# Substitutions in a nanobody designed against a DUF6794 domain-containing protein

The starting design was a 124-residue nanobody (VHH) modelled against a largely helical site on a DUF6794 domain-containing protein from unclassified Xanthomonadaceae. All structures and outcomes described here are computed predictions, plausible but untested by experiment.

Target sequence: MTWPRNVDKAVKRLLETLSAEEQEKIRVIPEDDLAGLHFGLGLWIRNEFGLWRGNRALSDSMCKEIYCHPDDLSGRIIRATWYQLQQQPATPEVP

Starting design: EVQLVESGGGLVRAGGSLRLSCAASLRTFNSKLKLLGWFRQDPGKEREFVAAILPRGDGTSYPDSVKGRFTISKDNARNAVYLQMNNLKPEDTAVYYCAVSKSFNILDLPEFYWGQGTQVTVSS

Predicted structure:
């Protein structure tokens, strides 16, 4: 019931959970290094978004294959979050 | 103010088991911690992630090299984190560090607080 049911809601929930400082640390990670988040942030996502516990709505929204492992699904959420962070200005121009 | 003390290391034959314990100071538990875990390190090499557990104890994460053999757990009442290591192999030989972090990123090492380490040696 509290789990996000699609990727867009998952990204929104994750951004609401992360502080601005945590978001900036993710934003500056090179895309090729996002795998480093698997064992920490990915762990949190898999647990909090119910990917092991039957959140089929979220899983189905991201997976068109016969099977997608929760490790892969959390990785897709992380990458989507990272892409959204790239679209935001890094700092305001006003001091 | 954060103090972590590992114990339980030692010498064991291949195929054997060890259980590591990490005692945390009273002030280690605060609302800003994101991860608790274990790392290991050979001399001259970078620290290698071994296991993580969420502060509430309801989720765990392991690399393929130890998955199925190692189990992290915690006792919230005792401020303690454990690592059960089964079916040990010579390549598991390392200094093992208990760690806690304010970051969800296991590579964000400046956000980690470390124990002193405990030696694990697995003989063939």
């Amino acid at each position: 019931m509290t789990w996000p049911r699609n990727v867009d809601k998952a990204v929104k929930r994750l951004l609401e959970t992360l502080s601005a400082e945590e978001q900036e640390k993710i934003r500056v990670i090179p895309e090729d290094d996002l795998a480093g988040l698997h064992f920490g942030l990915g762990l949190w996502i898999r647990n909090e978004f119910g990917l092991w516990r039957g959140n089929r709505a979220l899983s189905d929204s991201m997976c068109k294959e016969i099977y997608c492992h929760p490790d892969d699904l959390s990785g897709r959420i992380i990458r989507a979050t990272w892409y959204q962070l790239q679209q935001q200005p890094a700092t305001p121009e006003v001091p | 103010e954060v103090q972590l003390v590992e114990s339980g290391g030692g010498l064991v034959r291949a195929g054997g088991s060890l259980r590591l314990s990490c005692a945390a100071s009273l002030r280690t538990f605060n609302s800003k911690l994101k991860l608790l875990g274990w790392f290991r390190q050979d001399p001259g090499k970078e620290r290698e992630f071994v296991a993580a557990i969420l502060p509430r104890g309801d989720g765990t994460s392991y690399p393929d090299s130890v998955k199925g053999r190692f189990t992290i757990s915690k006792d919230n009442a005792r401020n303690a984190v454990y690592l059960q290591m089964n079916n040990l192999k010579p390549e598991d030989t390392a200094v093992y560090y208990c760690a806690v972090s304010k970051s969800f990123n296991i590579l964000d090492l400046p956000e980690f607080y470390w124990g002193q380490g405990t030696q694990v040696t697995v003989s063939s």

Numbering is sequential along each chain, without an antibody scheme. Binder Phe104 in CDR3 lay against target Leu18, Gly40, Leu41 and Trp44, with a backbone hydrogen bond to Leu41. Binder Leu54 in CDR2 covered target Leu43, Trp44 and Asn47. Binder Phe49, Ser61 and Ile106 gathered around target Phe39, while binder Leu35 and Asn105 met target Gly40 and Leu37, respectively.

Salt bridges joined binder Lys34 to target Glu22, and binder Asp108 and Glu111 to target Lys25. Binder Asp58 hydrogen-bonded to target Asn47. Binder Asp58 and Glu111 also lay near like charges, target Glu48 and Glu21.

Each step made substitutions in the reference, meaning the best design so far, and was compared with it.

## 1. p.Lys34Ser and p.Asp58Asn

With p.Lys34Ser in CDR1 and p.Asp58Asn in CDR2, the nanobody was predicted to bind much more weakly. It could no longer be placed reliably on the target. Serine could not reproduce the salt bridge from Lys34 to target Glu22, whereas asparagine could in principle have kept the hydrogen bond to target Asn47 without repelling Glu48. Their effects could not be separated, and the starting design remained the reference.

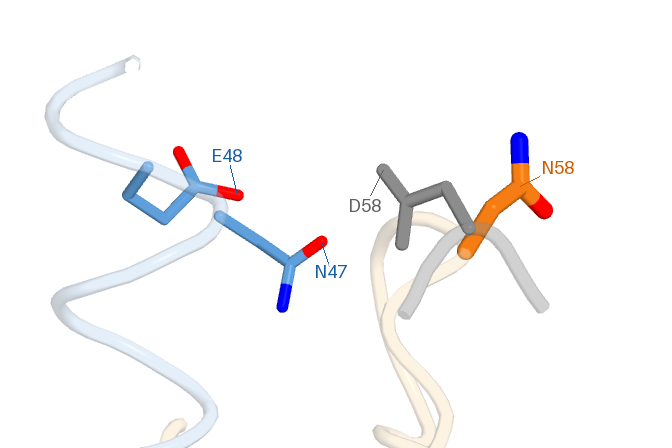
Close-up of p.Asp58Asn with target Asn47 and Glu48, showing the old side chain in gray, the new one in orange and target residues in blue. Here and below, any dashes link polar atoms that lie close in one sampled model; the discussion ignores those that don't recur across predictions.

## 2. p.Thr60Ser and p.Ile106Leu

The substitutions p.Thr60Ser in CDR2 and p.Ile106Leu in CDR3 were predicted to boost binding, and both entered the reference. Ser60, like the threonine, only grazed target Leu43. Leu106 kept the hydrophobic contact with target Phe39 and also reached Gly40, while binder Asp108 settled against target Lys25. The salt bridge from binder Lys34 to target Glu22 disappeared, suggesting that it was dispensable. Neither substitution could be credited individually.

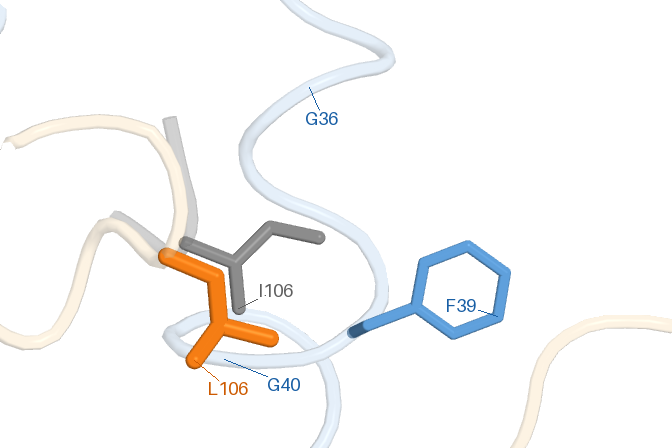
Close-up of p.Ile106Leu with target Gly36, Phe39 and Gly40.

## 3. p.Lys34His, p.Ser60Ile and p.Leu106Asp

Computed binding fell sharply with p.Lys34His, p.Ser60Ile and p.Leu106Asp, and the variant was discarded. No dependable binding orientation emerged. Binder Lys34 and Ser60 had made only marginal contacts, but Leu106 had rested on target Phe39 and Gly40. Desolvating a carboxylate against that nonpolar surface was a plausible cost, although the other substitutions may have contributed.

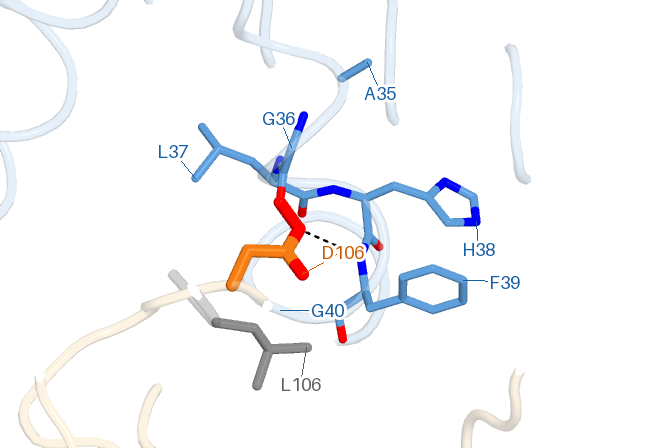
Close-up of p.Leu106Asp with target Ala35, Gly36, Leu37, His38, Phe39 and Gly40.

## 4. p.Phe104Thr and p.Asn105Phe

The CDR3 variant carrying p.Phe104Thr and p.Asn105Phe was expected to be a far weaker binder and was not kept. Thr104 merely brushed target Gly40 and Leu41, losing the phenylalanine's packing against Leu18, Leu41 and Trp44 and its backbone hydrogen bond. Phe105 spread beyond target Leu37 to Glu22, Lys25, Ile26 and Leu41, but CDR2 lost hydrogen bonds to target Asn47 and Phe39. The neighbouring aromatic ring apparently could not replace the one at 104.

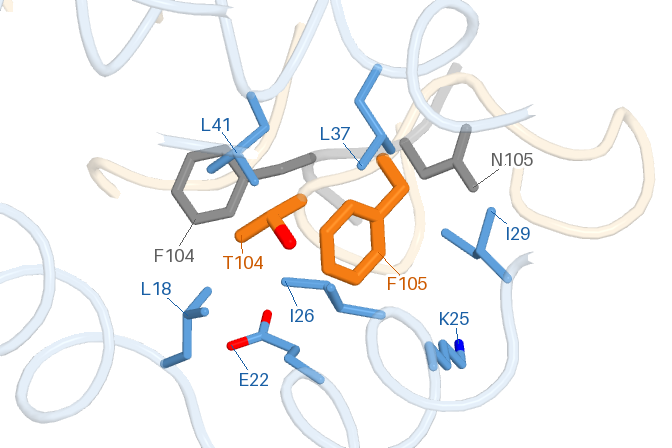
Close-up of p.Phe104Thr and p.Asn105Phe with target Leu18, Glu22, Lys25, Ile26, Ile29, Leu37 and Leu41.

## 5. p.Arg56Lys, p.Asp58Gly and p.Asp108Gly

Combining p.Arg56Lys and p.Asp58Gly in CDR2 with p.Asp108Gly in CDR3 made the modelled interface deteriorate greatly, so the reference stood. Arg56 had formed a salt bridge with target Glu48, Asp58 a hydrogen bond with target Asn47, and Asp108 a salt bridge with target Lys25. None of the replacements held a stable contact, and the glycines may also have loosened the loops. The return of the pairing between binder Lys34 and target Glu22 did not compensate.

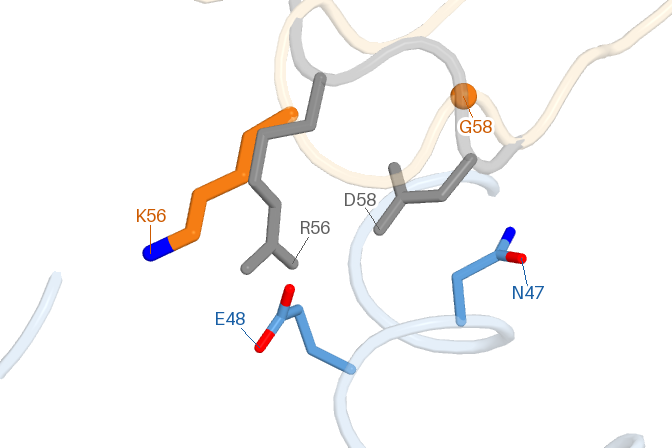
Close-up of p.Asp58Gly and p.Arg56Lys with target Asn47 and Glu48.

## 6. p.Ser60Ile, p.Ser61Glu and p.Phe104Tyr

Together, p.Ser60Ile, p.Ser61Glu and p.Phe104Tyr were predicted to diminish binding severely and were rejected. The position of the nanobody became uncertain. Binder Ser61 had fitted against target Phe39 and Leu43 and hydrogen-bonded to the Phe39 backbone, a setting probably too tight for glutamate. Tyrosine at 104 would have brought a hydroxyl toward target Leu18, Leu41 and Trp44. Either change, or the added bulk at 60, could have been responsible.

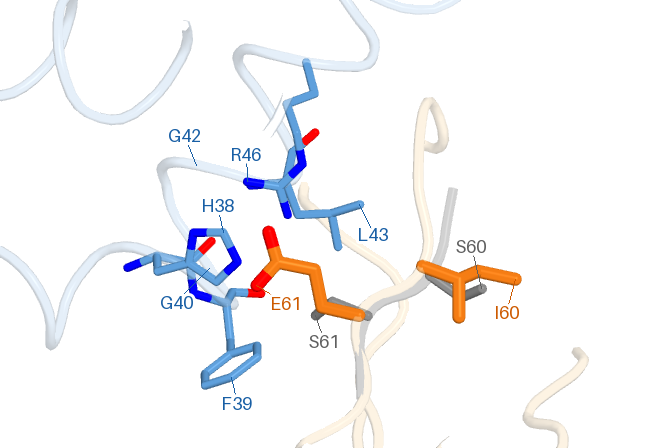
Close-up of p.Ser61Glu and p.Ser60Ile, laid onto the earlier design's pose, with target His38, Phe39, Gly40, Gly42, Leu43 and Arg46.

## 7. p.Leu33Val, p.Gly59Ala and p.Ser103Thr

With p.Leu33Val in CDR1, p.Gly59Ala in CDR2 and p.Ser103Thr in CDR3, the nanobody was predicted to bind more tightly and became the reference. Ala59 rested on target Asn47, which glycine had only skimmed, and Thr103 reached target Glu22. Position 33 stayed out of contact. Binder Leu107 gained contact with target Gly36, while binder Phe104 drew away from target Leu18. Binder Asp58 lost both its hydrogen bond to target Asn47 and its unfavourable proximity to Glu48. The added methyl groups may have filled small gaps, but neither was tested alone.

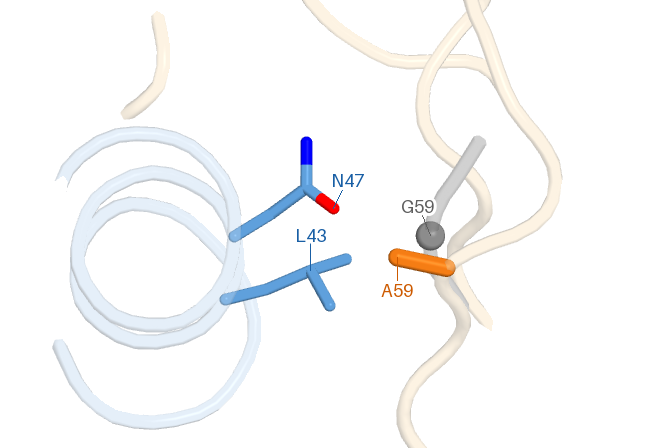
Close-up of p.Gly59Ala with target Leu43 and Asn47.

## 8. p.Ala52Ser, p.Gly57Ser and p.Phe112Leu

Computed binding went up with p.Ala52Ser and p.Gly57Ser in CDR2 and p.Phe112Leu in CDR3, and all were carried forward. Ala52 had scarcely reached target Phe39 and Leu43, whereas Ser52 hydrogen-bonded to the Phe39 backbone. Ser57 lightly touched target Asn47, Leu112 made no lasting contact, and binder Phe104 gained a backbone hydrogen bond to target Glu22. Satisfying an exposed backbone group with little added bulk was a possible explanation, though the serine was not isolated.

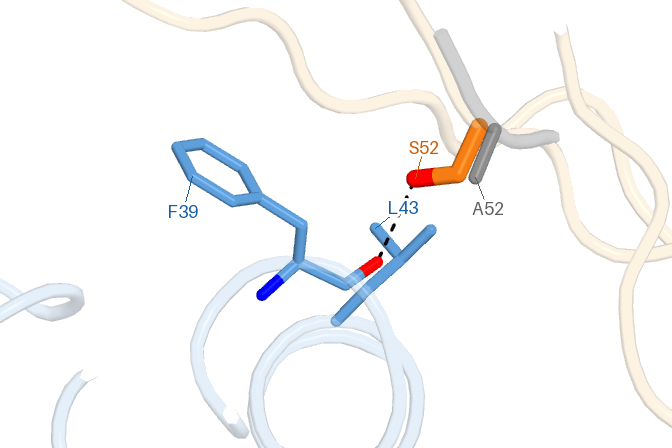
Close-up of p.Ala52Ser with target Phe39 and Leu43.

## 9. p.Ser52Asn, p.Ile53Leu and p.Ser60Tyr

The CDR2 substitutions p.Ser52Asn, p.Ile53Leu and p.Ser60Tyr gave what was expected to be a much weaker binder, and were dropped. Asn52 still hydrogen-bonded to the target Phe39 backbone. Leu53 lost a faint contact with target Leu43, and Tyr60 touched that residue no more than serine had. Binder Ser57 and Ala59 gained contacts, but binder Leu106 left target Phe39. Crowding was possible, yet these modest shifts did not explain so large a decline.

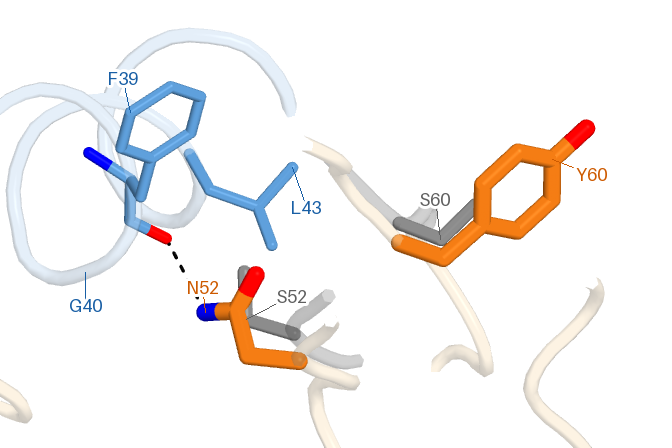
Close-up of p.Ser52Asn and p.Ser60Tyr with target Phe39, Gly40 and Leu43.

## 10. p.Asn30Asp

The CDR1 substitution p.Asn30Asp left predicted binding essentially unchanged and was not adopted. Neither residue engaged the target, so the added charge had no evident partner. Binder Phe104 picked up a contact with target Thr17, without clear benefit.

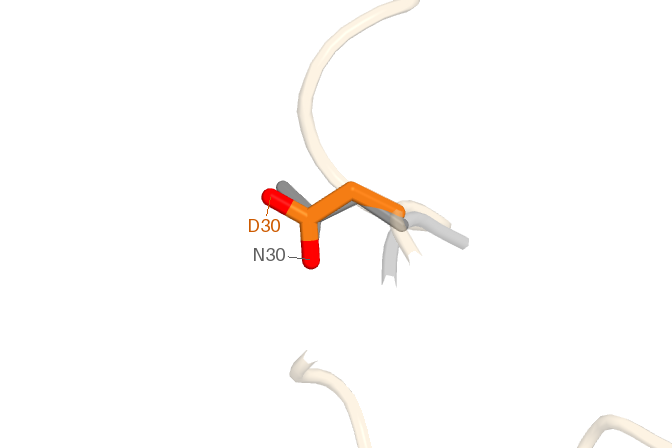
Close-up of p.Asn30Asp, with no target residue near enough to be drawn.

## 11. p.Ser52Tyr, p.Ile53Thr and p.Phe104Leu

The modelled interface deteriorated markedly with p.Ser52Tyr, p.Ile53Thr and p.Phe104Leu, leaving the reference in place. No reliable arrangement of the complex was found. Tyrosine was probably too large for the space where Ser52 had met the target Phe39 backbone, and leucine offered less surface than Phe104 to target Leu41 and Trp44. Thr53 may also have disturbed CDR2, so the cause remained unresolved.

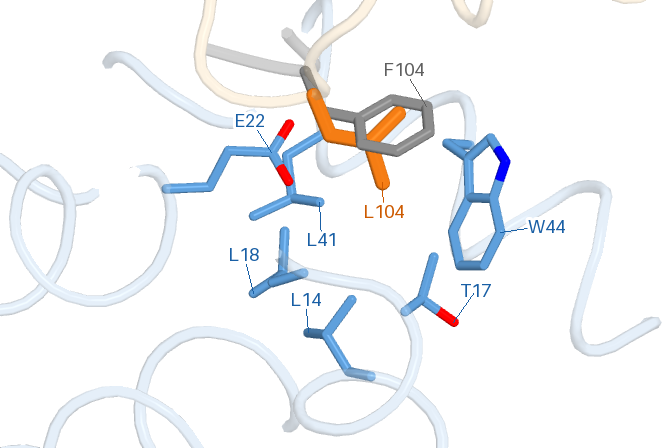
Close-up of p.Phe104Leu with target Leu14, Thr17, Leu18, Glu22, Leu41 and Trp44.

## 12. p.Lys102Arg

Computed binding stayed about level with p.Lys102Arg in CDR3, and the reference kept lysine. The exchange preserved the positive charge, and neither side chain made a persistent contact with the target.

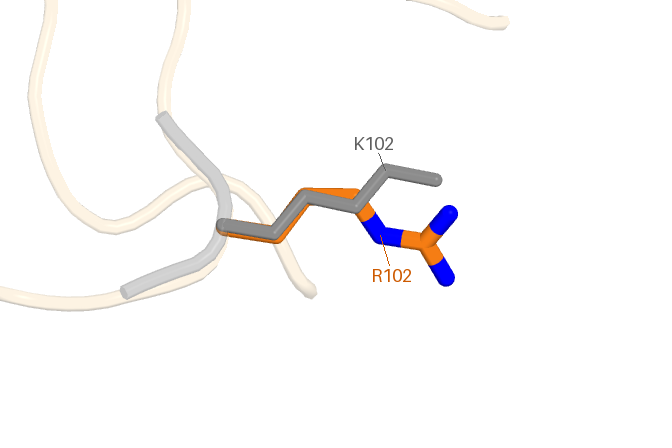
Close-up of p.Lys102Arg, with no target residue near enough to be drawn.

## 13. p.Ser61Tyr

On its own, p.Ser61Tyr in CDR2 was predicted to diminish binding greatly and was set aside. Ser61 had lain against target Phe39 and Leu43 and, in this reference, hydrogen-bonded to target Arg46. Tyrosine kept the packing and added target His38, but lost the hydrogen bond. CDR3 contacts shifted too: binder Leu106 left target Gly40, and binder Leu107 traded target Leu37 for Phe39. Despite some gains elsewhere, the ring appeared to unsettle a close fit.

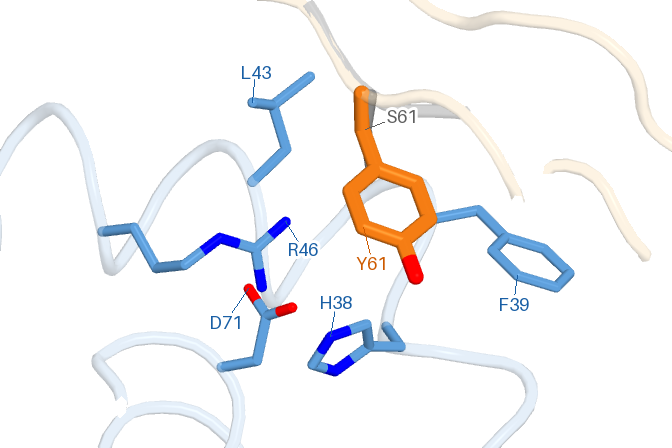
Close-up of p.Ser61Tyr with target His38, Phe39, Leu43, Arg46 and Asp71.

## 14. p.Leu106Ile

The variant with p.Leu106Ile, which restored the starting CDR3 residue, was predicted to bind more tightly and became the reference. Ile106 retained target Phe39 but gave up Gly40. Packing also lapsed between binder Leu107 and target Leu37, and between binder Asp108 and target Lys25, although their salt bridge persisted. The contacts therefore did not explain the gain. The β-branched residue may have suited the loop, and the benefit in step 2 may have come from Ser60 or depended on the surrounding sequence.

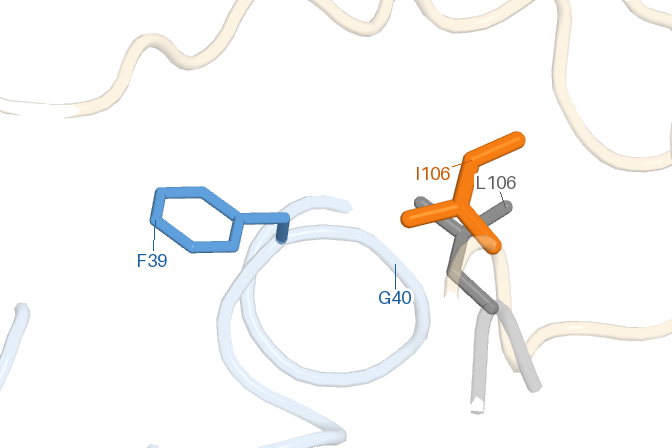
Close-up of p.Leu106Ile with target Phe39 and Gly40.

## 15. p.Asp108Tyr

Computed binding went down with p.Asp108Tyr in CDR3, so aspartate was retained. The salt bridge to target Lys25 vanished, and tyrosine found no stable contact in its place. Binder Phe104 also lost its backbone hydrogen bond to target Glu22. This isolated substitution suggested that the charge pair helped hold CDR3 against the target.

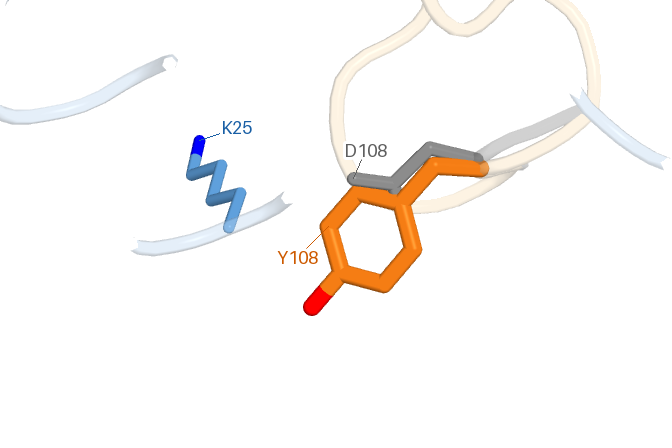
Close-up of p.Asp108Tyr with target Lys25.

## 16. p.Leu54Asn, p.Leu107Tyr and p.Asp108Leu

A nanobody bearing p.Leu54Asn, p.Leu107Tyr and p.Asp108Leu was predicted to bind far more weakly and was not pursued. Its placement could not be established. Asn54 put a polar amide where leucine had covered target Leu43, Trp44 and Asn47. Tyr107 added bulk beside target Gly36, and Leu108 could not pair with target Lys25. Each was a plausible contributor.

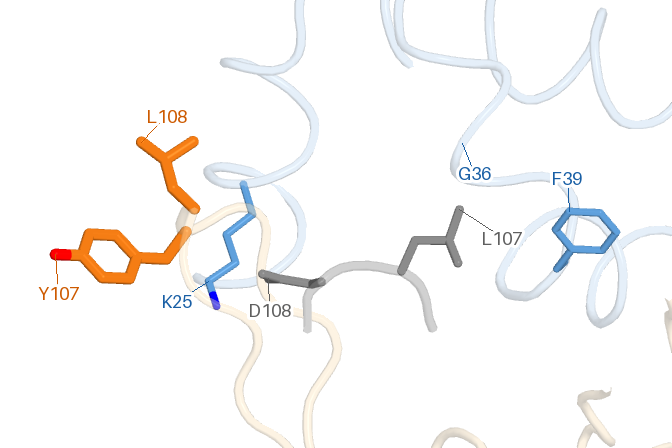
Close-up of p.Leu107Tyr and p.Asp108Leu, laid onto the earlier design's pose, with target Lys25, Gly36 and Phe39.

## 17. p.Ser52His

The single CDR2 substitution p.Ser52His caused a steep fall in computed binding, and the reference was unchanged. The variant had no well-defined position on the target. An imidazole ring probably could not fit where serine had hydrogen-bonded to the target Phe39 backbone. This agreed with the asparagine and tyrosine variants and suggested a size limit at position 52.

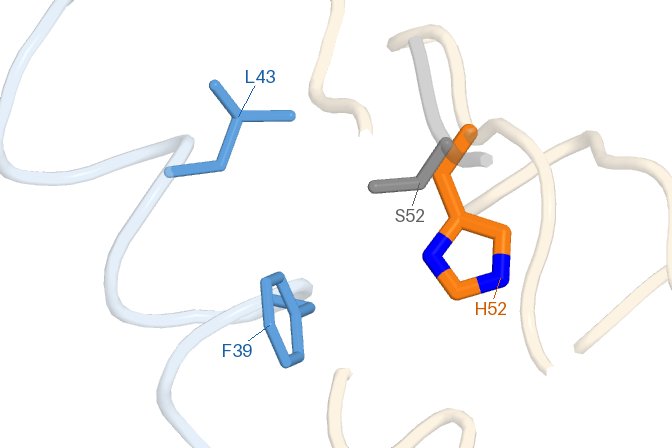
Close-up of p.Ser52His with target Phe39 and Leu43.

## The resulting design and the target's preferences

The best design was the reference from step 14. It had a confidently modelled interface and was expected to be a much stronger binder than the starting design, from which it differed by p.Leu33Val, p.Ala52Ser, p.Gly57Ser, p.Gly59Ala, p.Thr60Ser, p.Ser103Thr and p.Phe112Leu.

Final design: EVQLVESGGGLVRAGGSLRLSCAASLRTFNSKVKLLGWFRQDPGKEREFVASILPRSDASSYPDSVKGRFTISKDNARNAVYLQMNNLKPEDTAVYYCAVSKTFNILDLPELYWGQGTQVTVSS

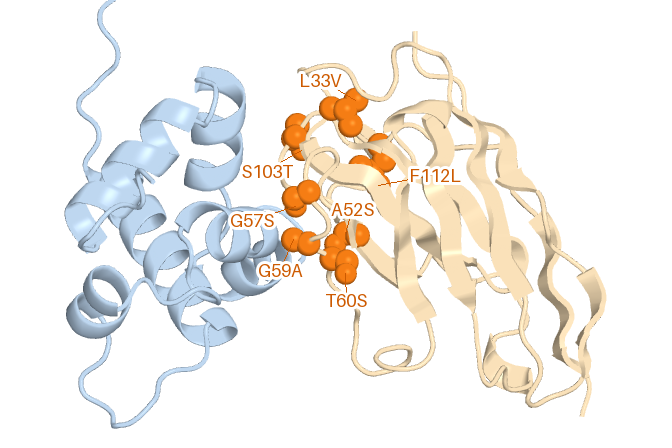
The whole final complex, with the target in pale blue, the binder in pale orange and side chains differing from the start as orange spheres.

The predictions favoured hydrophobic side chains over the target's nonpolar patches. Binder Phe104 lay against target Thr17, Leu18, Leu41 and Trp44, with backbone hydrogen bonds to Glu22 and Leu41. Binder Leu54 covered target Leu43, Trp44 and Asn47. Variants replacing either fared poorly, though always alongside other substitutions. Target Phe39 was met by binder Phe49 and Ile106, with isoleucine preferred over leucine in the final context.

Small residues were favoured in CDR2: Ser52 for the target Phe39 backbone, and Ser61 against target Phe39 and Leu43. Binder Ala59 and Thr103 accompanied a predicted gain and touched target Asn47 and Glu22, respectively. Target Lys25 was best served by acidic partners, binder Asp108 and Glu111, of which only Asp108 was tested.

The predictions argued most directly against bulky rings at binder positions 52 and 61 and against losing the carboxylate at 108. Less directly, they disfavoured polar residues at 54, 104 and 106. Conservative changes at 30 and 102 offered nothing, and extra contacts alone did not ensure tighter predicted binding.